# Designing a nanobody against Paenibacillus acylphosphatase

The target, an acylphosphatase from Paenibacillus: MVRKQIVFSGRVQNVGFRLEIYTIAERMKLTGRVQNLNDGSVEVEVQGEEQRISFLVHCMKSLKRASVKKVTMSDLPLNESEKDFTIVK

The starting nanobody, numbered sequentially like the target: QVKLEESGGGLVQAGGSLRLSCAASGRSISNFNFGWFRQTPGKERELVAAIGPSEGKIHYADSVKGRFTISRDNAKSTVYLQMNSLKPEDTAVYYCAAYDFLYREDYWGPGTQVTVSS

Predicted starting complex, target first:
């Protein structure tokens, strides 16, 4: 059980990117949140089994209607009260 | 409806090779992302390799880079993991998993045992 901050950069806004992250996170039983940032990137805080988070990242990098140029990841403290995955903005 | 089934596991000496297969049935795999995961006794499950719907989107764990190769054959509805230069540390149950972008569903195989003796 880990929590990660992930930032996807490239052509990642207005291509359904956040909805796909939400859908995969729900299927993979991950909790957290996703939002667009003002610089055009997409920021994710995601919590769950590390191998499922890694697979989510792979899936998003393979999404044909987007163009992911950079992915950054940082560790975060667990949020033990978090129960769902949401799209913030 | 979609079923994944792994094969090709077994016992092999260190330095040897095995090829795992993941056969999918029920539907075309053209939109699937596949991953090979492994469960080592006493450790957390690890994503070993992943392959996207199209060639060119492949991921390997650092622990297997240069030794393992993931590939897919959509006509045979099969994904492969070629494992070369095997080490005792590669001993695990290996699972095939998929995520289908079209139907937004995930699938998991039952797993196959790989045992590498020194």
């Amino acid at each position: 059980m880990v929590r990660k901050q992930i930032v996807f950069s490239g052509r990642v806004q207005n291509v359904g990117f956040r909805l796909e992250i939400y859908t995969i996170a729900e299927r993979m039983k991950l909790t957290g949140r996703v939002q667009n940032l003002n610089d055009g990137s997409v920021e994710v805080e995601v919590q769950g089994e590390e191998q499922r988070i890694s697979f989510l990242v792979h899936c998003m990098k393979s999404l044909k209607r987007a163009s992911v140029k950079k992915v950054t990841m940082s560790d975060l403290p667990l949020n033990e009260s978090e129960k769902d995955f949401t799209i913030v903005k | 409806q979609v079923k994944l089934e792994e094969s090709g596991g077994g016992l092999v000496q260190a330095g040897g090779s095995l090829r795992l297969s993941c056969a999918a049935s029920g539907r075309s795999i053209s939109n699937f992302n596949f991953g090979w995961f492994r469960q080592t006794p006493g450790k957390e499950r690890e994503l070993v390799a992943a392959i996207g719907p199209s060639e060119g989107k492949i991921h390997y764990a650092d622990s297997v880079k240069g030794r393992f190769t993931i590939s897919r054959d959509n006509a045979k509805s099969t994904v492969y993991l070629q494992m070369n230069s095997l080490k005792p540390e590669d001993t695990a149950v290996y699972y095939c998993a998929a995520y289908d972008f079209l139907y937004r569903e995930d699938y998991w195989g039952p797993g196959t045992q790989v045992t590498v003796s020194s």

Every structure here is a computed model, and every binding outcome is a prediction, not a measurement.

## 1. I51Q, K57E and R104N

In the binder's CDR2, I51 grazes target H58 and K57 rests on target S62. In CDR3, R104 forms a salt bridge with target E20 and touches T23, near the like-charged R65. With I51Q, K57E and R104N, would you predict a stronger or weaker binder?

Much weaker, with no reliable placement on the target. Losing the salt bridge may matter, but the substitutions cannot be separated. The starting design remains the current lead.

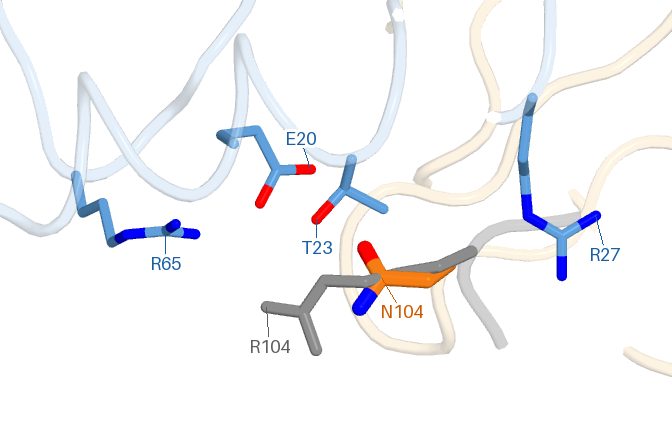
R104N with target E20, T23, R27 and R65; close-ups show the old side chain in gray, the new in orange and target residues in blue. In every panel, a dashed line is a polar contact in that particular model; the text goes by what most predictions agree on, which may be fewer bonds.

## 2. F34W

Binder F34, in CDR1, only brushes target F55 and H58. What's the predicted verdict on F34W?

Very unfavourable, and no dependable complex emerges. Such light contacts explain little; perhaps the larger ring disturbs the nanobody's own packing.

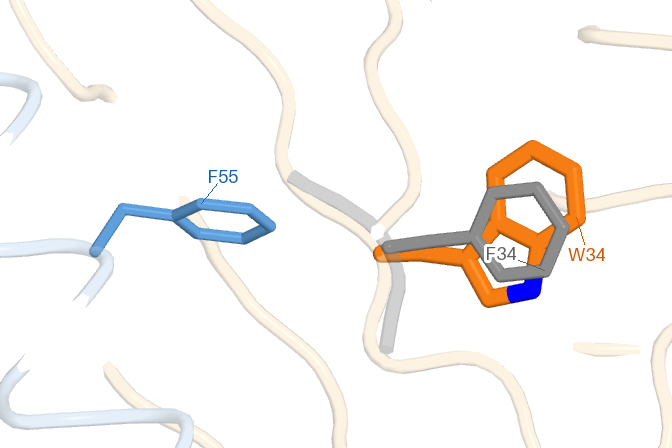
F34W beside target F55.

## 3. S54G

Binder S54, in CDR2, has no consistent target contact. Is the modelled interaction likely to be reinforced by S54G?

No, likely badly undermined. The glycine skims target K64, binder K57 shifts from target S62 to K61, and binder D106 loses target M28. Glycine may make the loop too flexible.

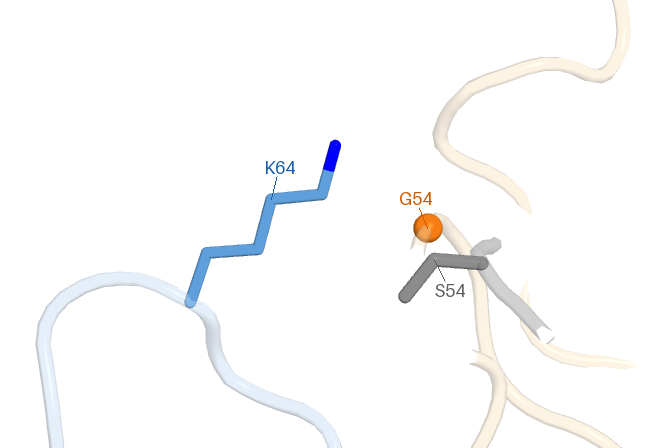
S54G beside target K64.

## 4. N33T, K57I and D106F

Binder N33, in CDR1, lies against target F55, H58 and C59 and hydrogen-bonds to H58 and S62. Binder K57 touches target S62, while D106, in CDR3, meets target M28 and forms a salt bridge with R27. Would you expect N33T, K57I and D106F to give a stronger or weaker binder?

Stronger in the prediction, and this mutant becomes the current lead. T33 keeps the packing without the hydrogen bonds, I57 leans on target K61, and F106 covers target I24, R27, M28 and F55. Binder R104 gains a backbone hydrogen bond with target R27. Burying a largely hydrophobic patch may outweigh the lost salt bridge, although no single substitution can be credited.

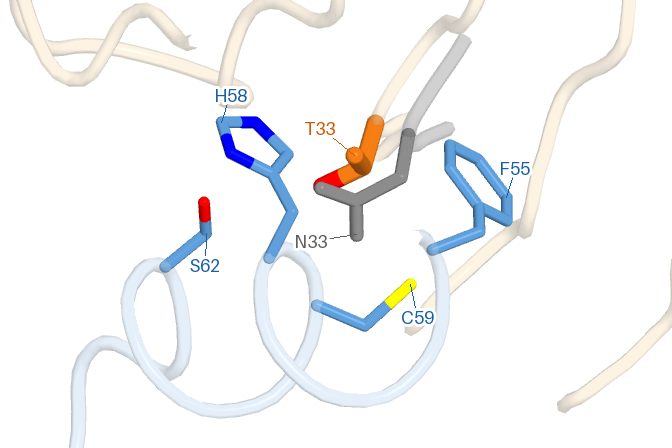
N33T with target F55, H58, C59 and S62.

## 5. S30N

Binder S30, in CDR1, makes glancing contact with target K64. What verdict does the model return on S30N?

Neutral, with predicted binding about the same. N30 finds no lasting partner, so this position seems peripheral. The current lead keeps its serine.

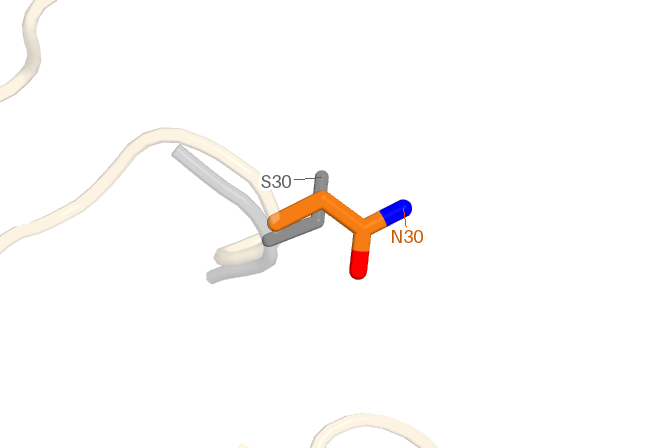
S30N, with no target residue near enough to draw.

## 6. F34Y, I51L and S54K

Binder F34 and S54 lightly touch target F55 and K64 respectively, and I51 makes a backbone hydrogen bond with target H58. Are F34Y, I51L and S54K predicted to reinforce the interaction?

No, they likely undermine it. Y34 and L51 keep the old contacts, while K54 presses against target K64. Bringing positive charges together could be the cost, though that substitution is not tested alone.

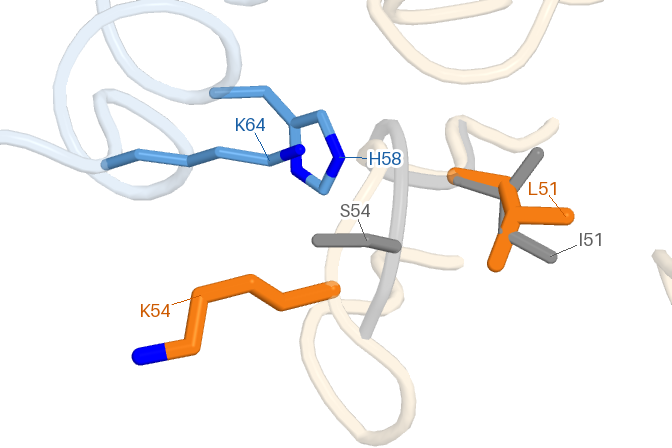
S54K and I51L with target H58 and K64.

## 7. I51R, I58R and Y99R

In the binder's CDR2, I51 has its backbone bond with target H58, which I58 grazes. Y99, in CDR3, hydrogen-bonds to target E20 and sits against I24 and C59. If I51R, I58R and Y99R are made, is the predicted binder stronger or weaker?

Far weaker, and the model cannot settle on a binding position. Arginines may be poor replacements for side chains that provide hydrophobic packing, but which does the harm is unknown.

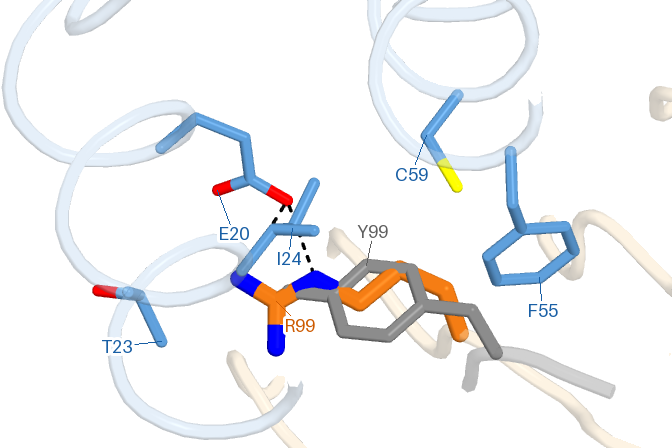
Y99R with target E20, T23, I24, F55 and C59.

## 8. P53W

Binder P53, in CDR2, rests against target K64. What's the computed verdict on P53W?

Unfavourable, with much weaker predicted binding. W53 touches target S62 and K64 and hydrogen-bonds to the S62 backbone, but binder R45 loses target Q51 and binder I57 loses target K61. The bulky ring may displace the nanobody, or the loop may need proline's rigidity.

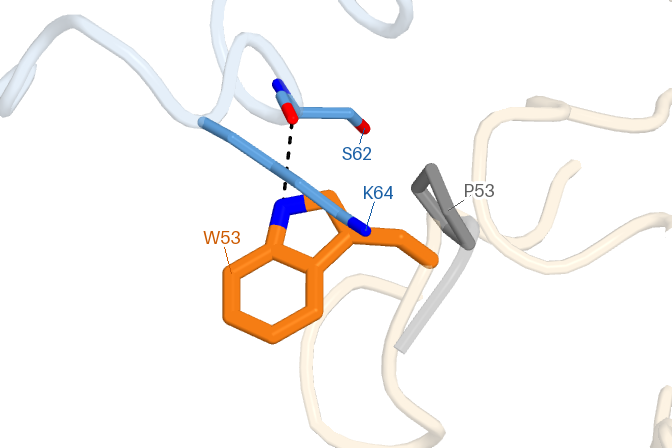
P53W with target S62 and K64.

## 9. F101Y

Binder F101, in CDR3, nestles against target C59, S62 and L63. Is F101Y likely to reinforce the modelled interaction?

Yes, likely reinforced, and this mutant becomes the current lead. Y101 keeps those contacts and adds a hydrogen bond to the target's C59 backbone. Binder I57 takes over from I51 in a backbone bond with target H58, and also reaches target S62. The hydroxyl probably supplies a polar anchor without sacrificing the ring's fit.

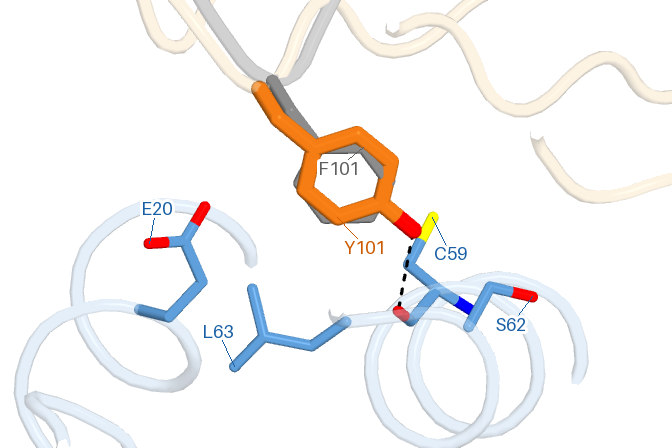
F101Y with target E20, C59, S62 and L63.

## 10. Y101R

Binder Y101 now contacts target C59, S62 and L63 and bonds to the C59 backbone. Would you predict a stronger or weaker binder from Y101R?

Much weaker, with no trustworthy docked structure. Arginine can donate hydrogen bonds, but its flexible, charged chain is probably a poor stand-in for the ring. The current lead retains tyrosine.

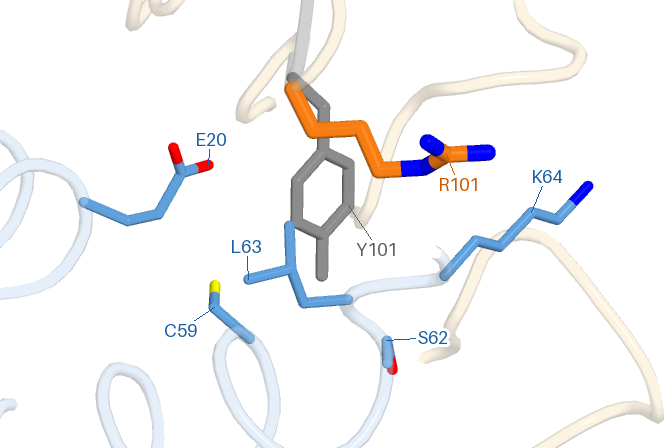
Y101R with target E20, C59, S62, L63 and K64.

## 11. Y99V

Binder Y99 hydrogen-bonds to target E20 and lies against I24 and C59. What's the predicted verdict on Y99V?

Strongly unfavourable. V99 touches target F55 instead, and the framework shifts: binder F37 and R45 leave target Q51, while binder E44 forms a salt bridge with target R52. Valine lacks tyrosine's reach and hydroxyl, which may help hold the nanobody in position.

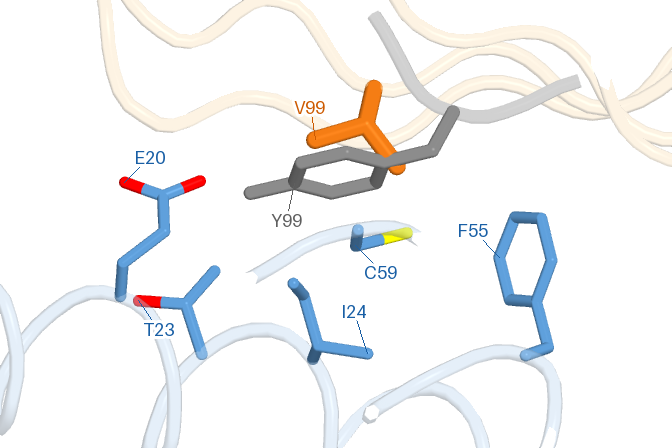
Y99V with target E20, T23, I24, F55 and C59.

## 12. T33R, F34Y and G35A

In the binder's CDR1, T33 contacts target F55 and C59, while F34 and G35 just brush F55. Are T33R, F34Y and G35A expected to reinforce the interaction?

No, likely severely undermined, and the predicted placement is uncertain. Mutant 6 still docks with F34Y, so crowding from the larger residues at 33 or 35 is a plausible, unproven cause.

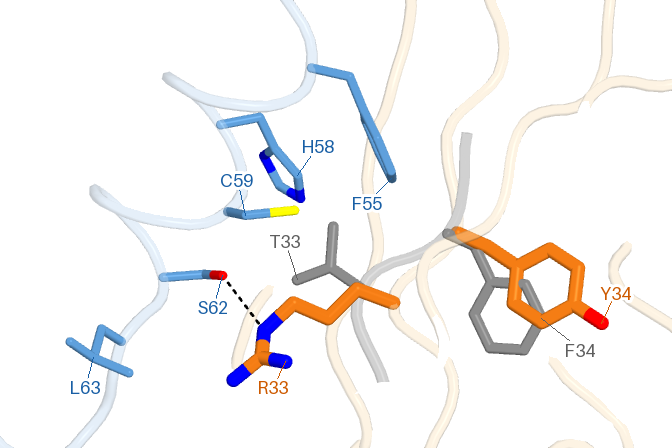
T33R and F34Y with target F55, H58, C59, S62 and L63.

## 13. P53L, I58T and Y101L

Binder P53 touches target K64, I58 skims target H58, and Y101 sits on target C59, S62 and L63. With P53L, I58T and Y101L, would you expect a stronger or weaker binder?

Far weaker by prediction, with no credible complex. Leucine at 101 is hydrophobic but offers neither ring nor hydroxyl; the CDR2 substitutions may also contribute.

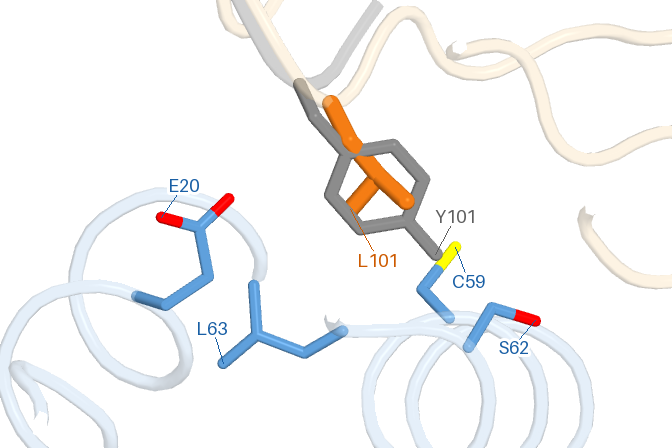
Y101L with target E20, C59, S62 and L63.

## 14. P53A, I58T and Y101F

Binder P53 and I58 adjoin target K64 and H58 respectively, and Y101 bonds to the target's C59 backbone. What's the modelled verdict on P53A, I58T and Y101F?

Very unfavourable. A53 and T58 make no steady contact, F101 keeps only its packing on target C59, and binder I57 loses its bond with target H58. The drop is larger than the gain from F101Y in mutant 9, suggesting that the CDR2 substitutions add to the cost.

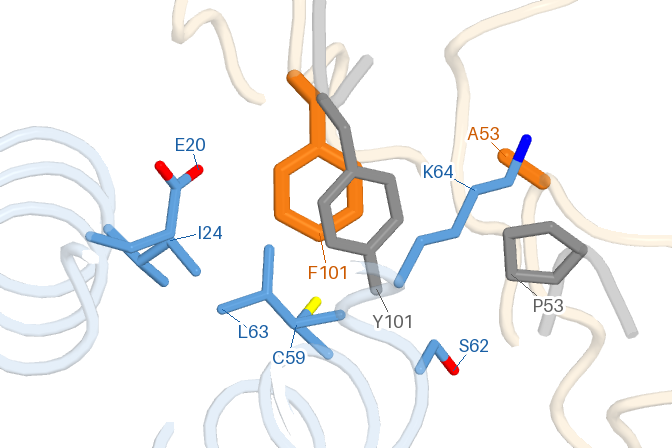
Y101F and P53A with target E20, I24, C59, S62, L63 and K64.

## 15. G52Q

Binder G52, in CDR2, makes a backbone hydrogen bond with target H58. Is G52Q likely to reinforce the predicted interaction?

No, likely greatly undermined, leaving no convincing binding arrangement. Glycine probably lets the loop approach the target helix so closely that glutamine has no room.

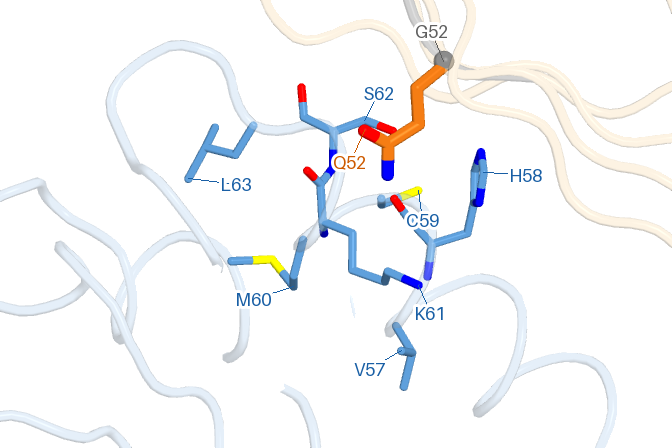
G52Q, laid onto the earlier design's pose, with target V57, H58, C59, M60, K61, S62 and L63.

## 16. Y101N

Binder Y101 combines its bond to the target's C59 backbone with packing on C59, S62 and L63. If Y101N is made, would you predict a stronger or weaker binder?

Much weaker, and again the model finds no secure placement. Asparagine can hydrogen-bond, but is probably too short and polar to fill the ring's space.

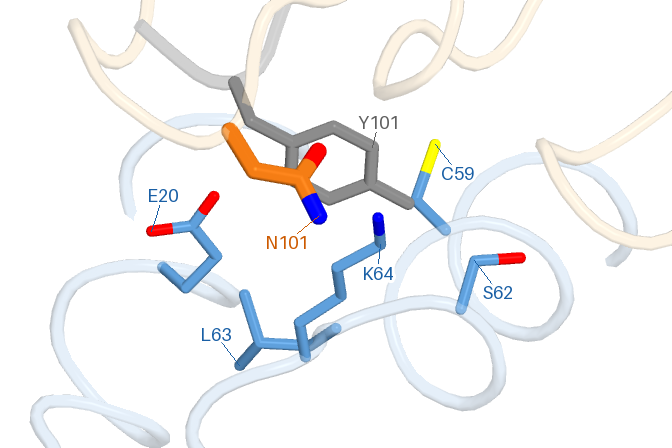
Y101N with target E20, C59, S62, L63 and K64.

## The best design

Mutant 9, carrying N33T, K57I, D106F and F101Y, is the overall best, with a confidently modelled interface and far better predicted binding than the start.

Its sequence: QVKLEESGGGLVQAGGSLRLSCAASGRSISNFTFGWFRQTPGKERELVAAIGPSEGIIHYADSVKGRFTISRDNAKSTVYLQMNSLKPEDTAVYYCAAYDYLYREFYWGPGTQVTVSS

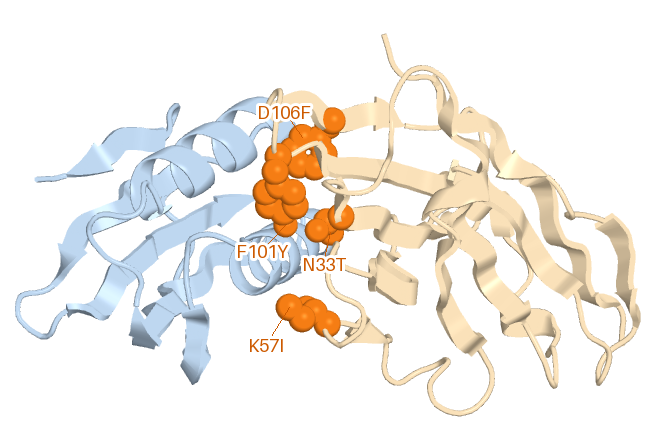
The whole final complex, target in pale blue and binder in pale orange, with side chains that differ from the start as orange spheres.

## What this target wants

The predictions favor aromatic CDR3 side chains on the target's helical face. Binder Y99 reaches target E20, I24 and C59; Y101 covers target C59, S62 and L63; and F106 spans target I24, R27, M28 and F55. At 101, tyrosine is preferred to phenylalanine, while arginine and asparagine fare far worse. Binder R104 supplies a salt bridge with target E20.

Around target F55 and H58, the models favor a close fit: compact T33, glycine at 52, proline at 53 beside target K64, and I57 against target K61 and S62. T33, I57 and F106 are supported only as a set. Binder framework residues F37, R45 and L47, never substituted, cover target Q51, S54 and F55.

The predictions argue against shrinking binder Y99, adding bulk at 34, 52 or 53, and placing glycine at 54. New contacts are not enough when established ones are lost.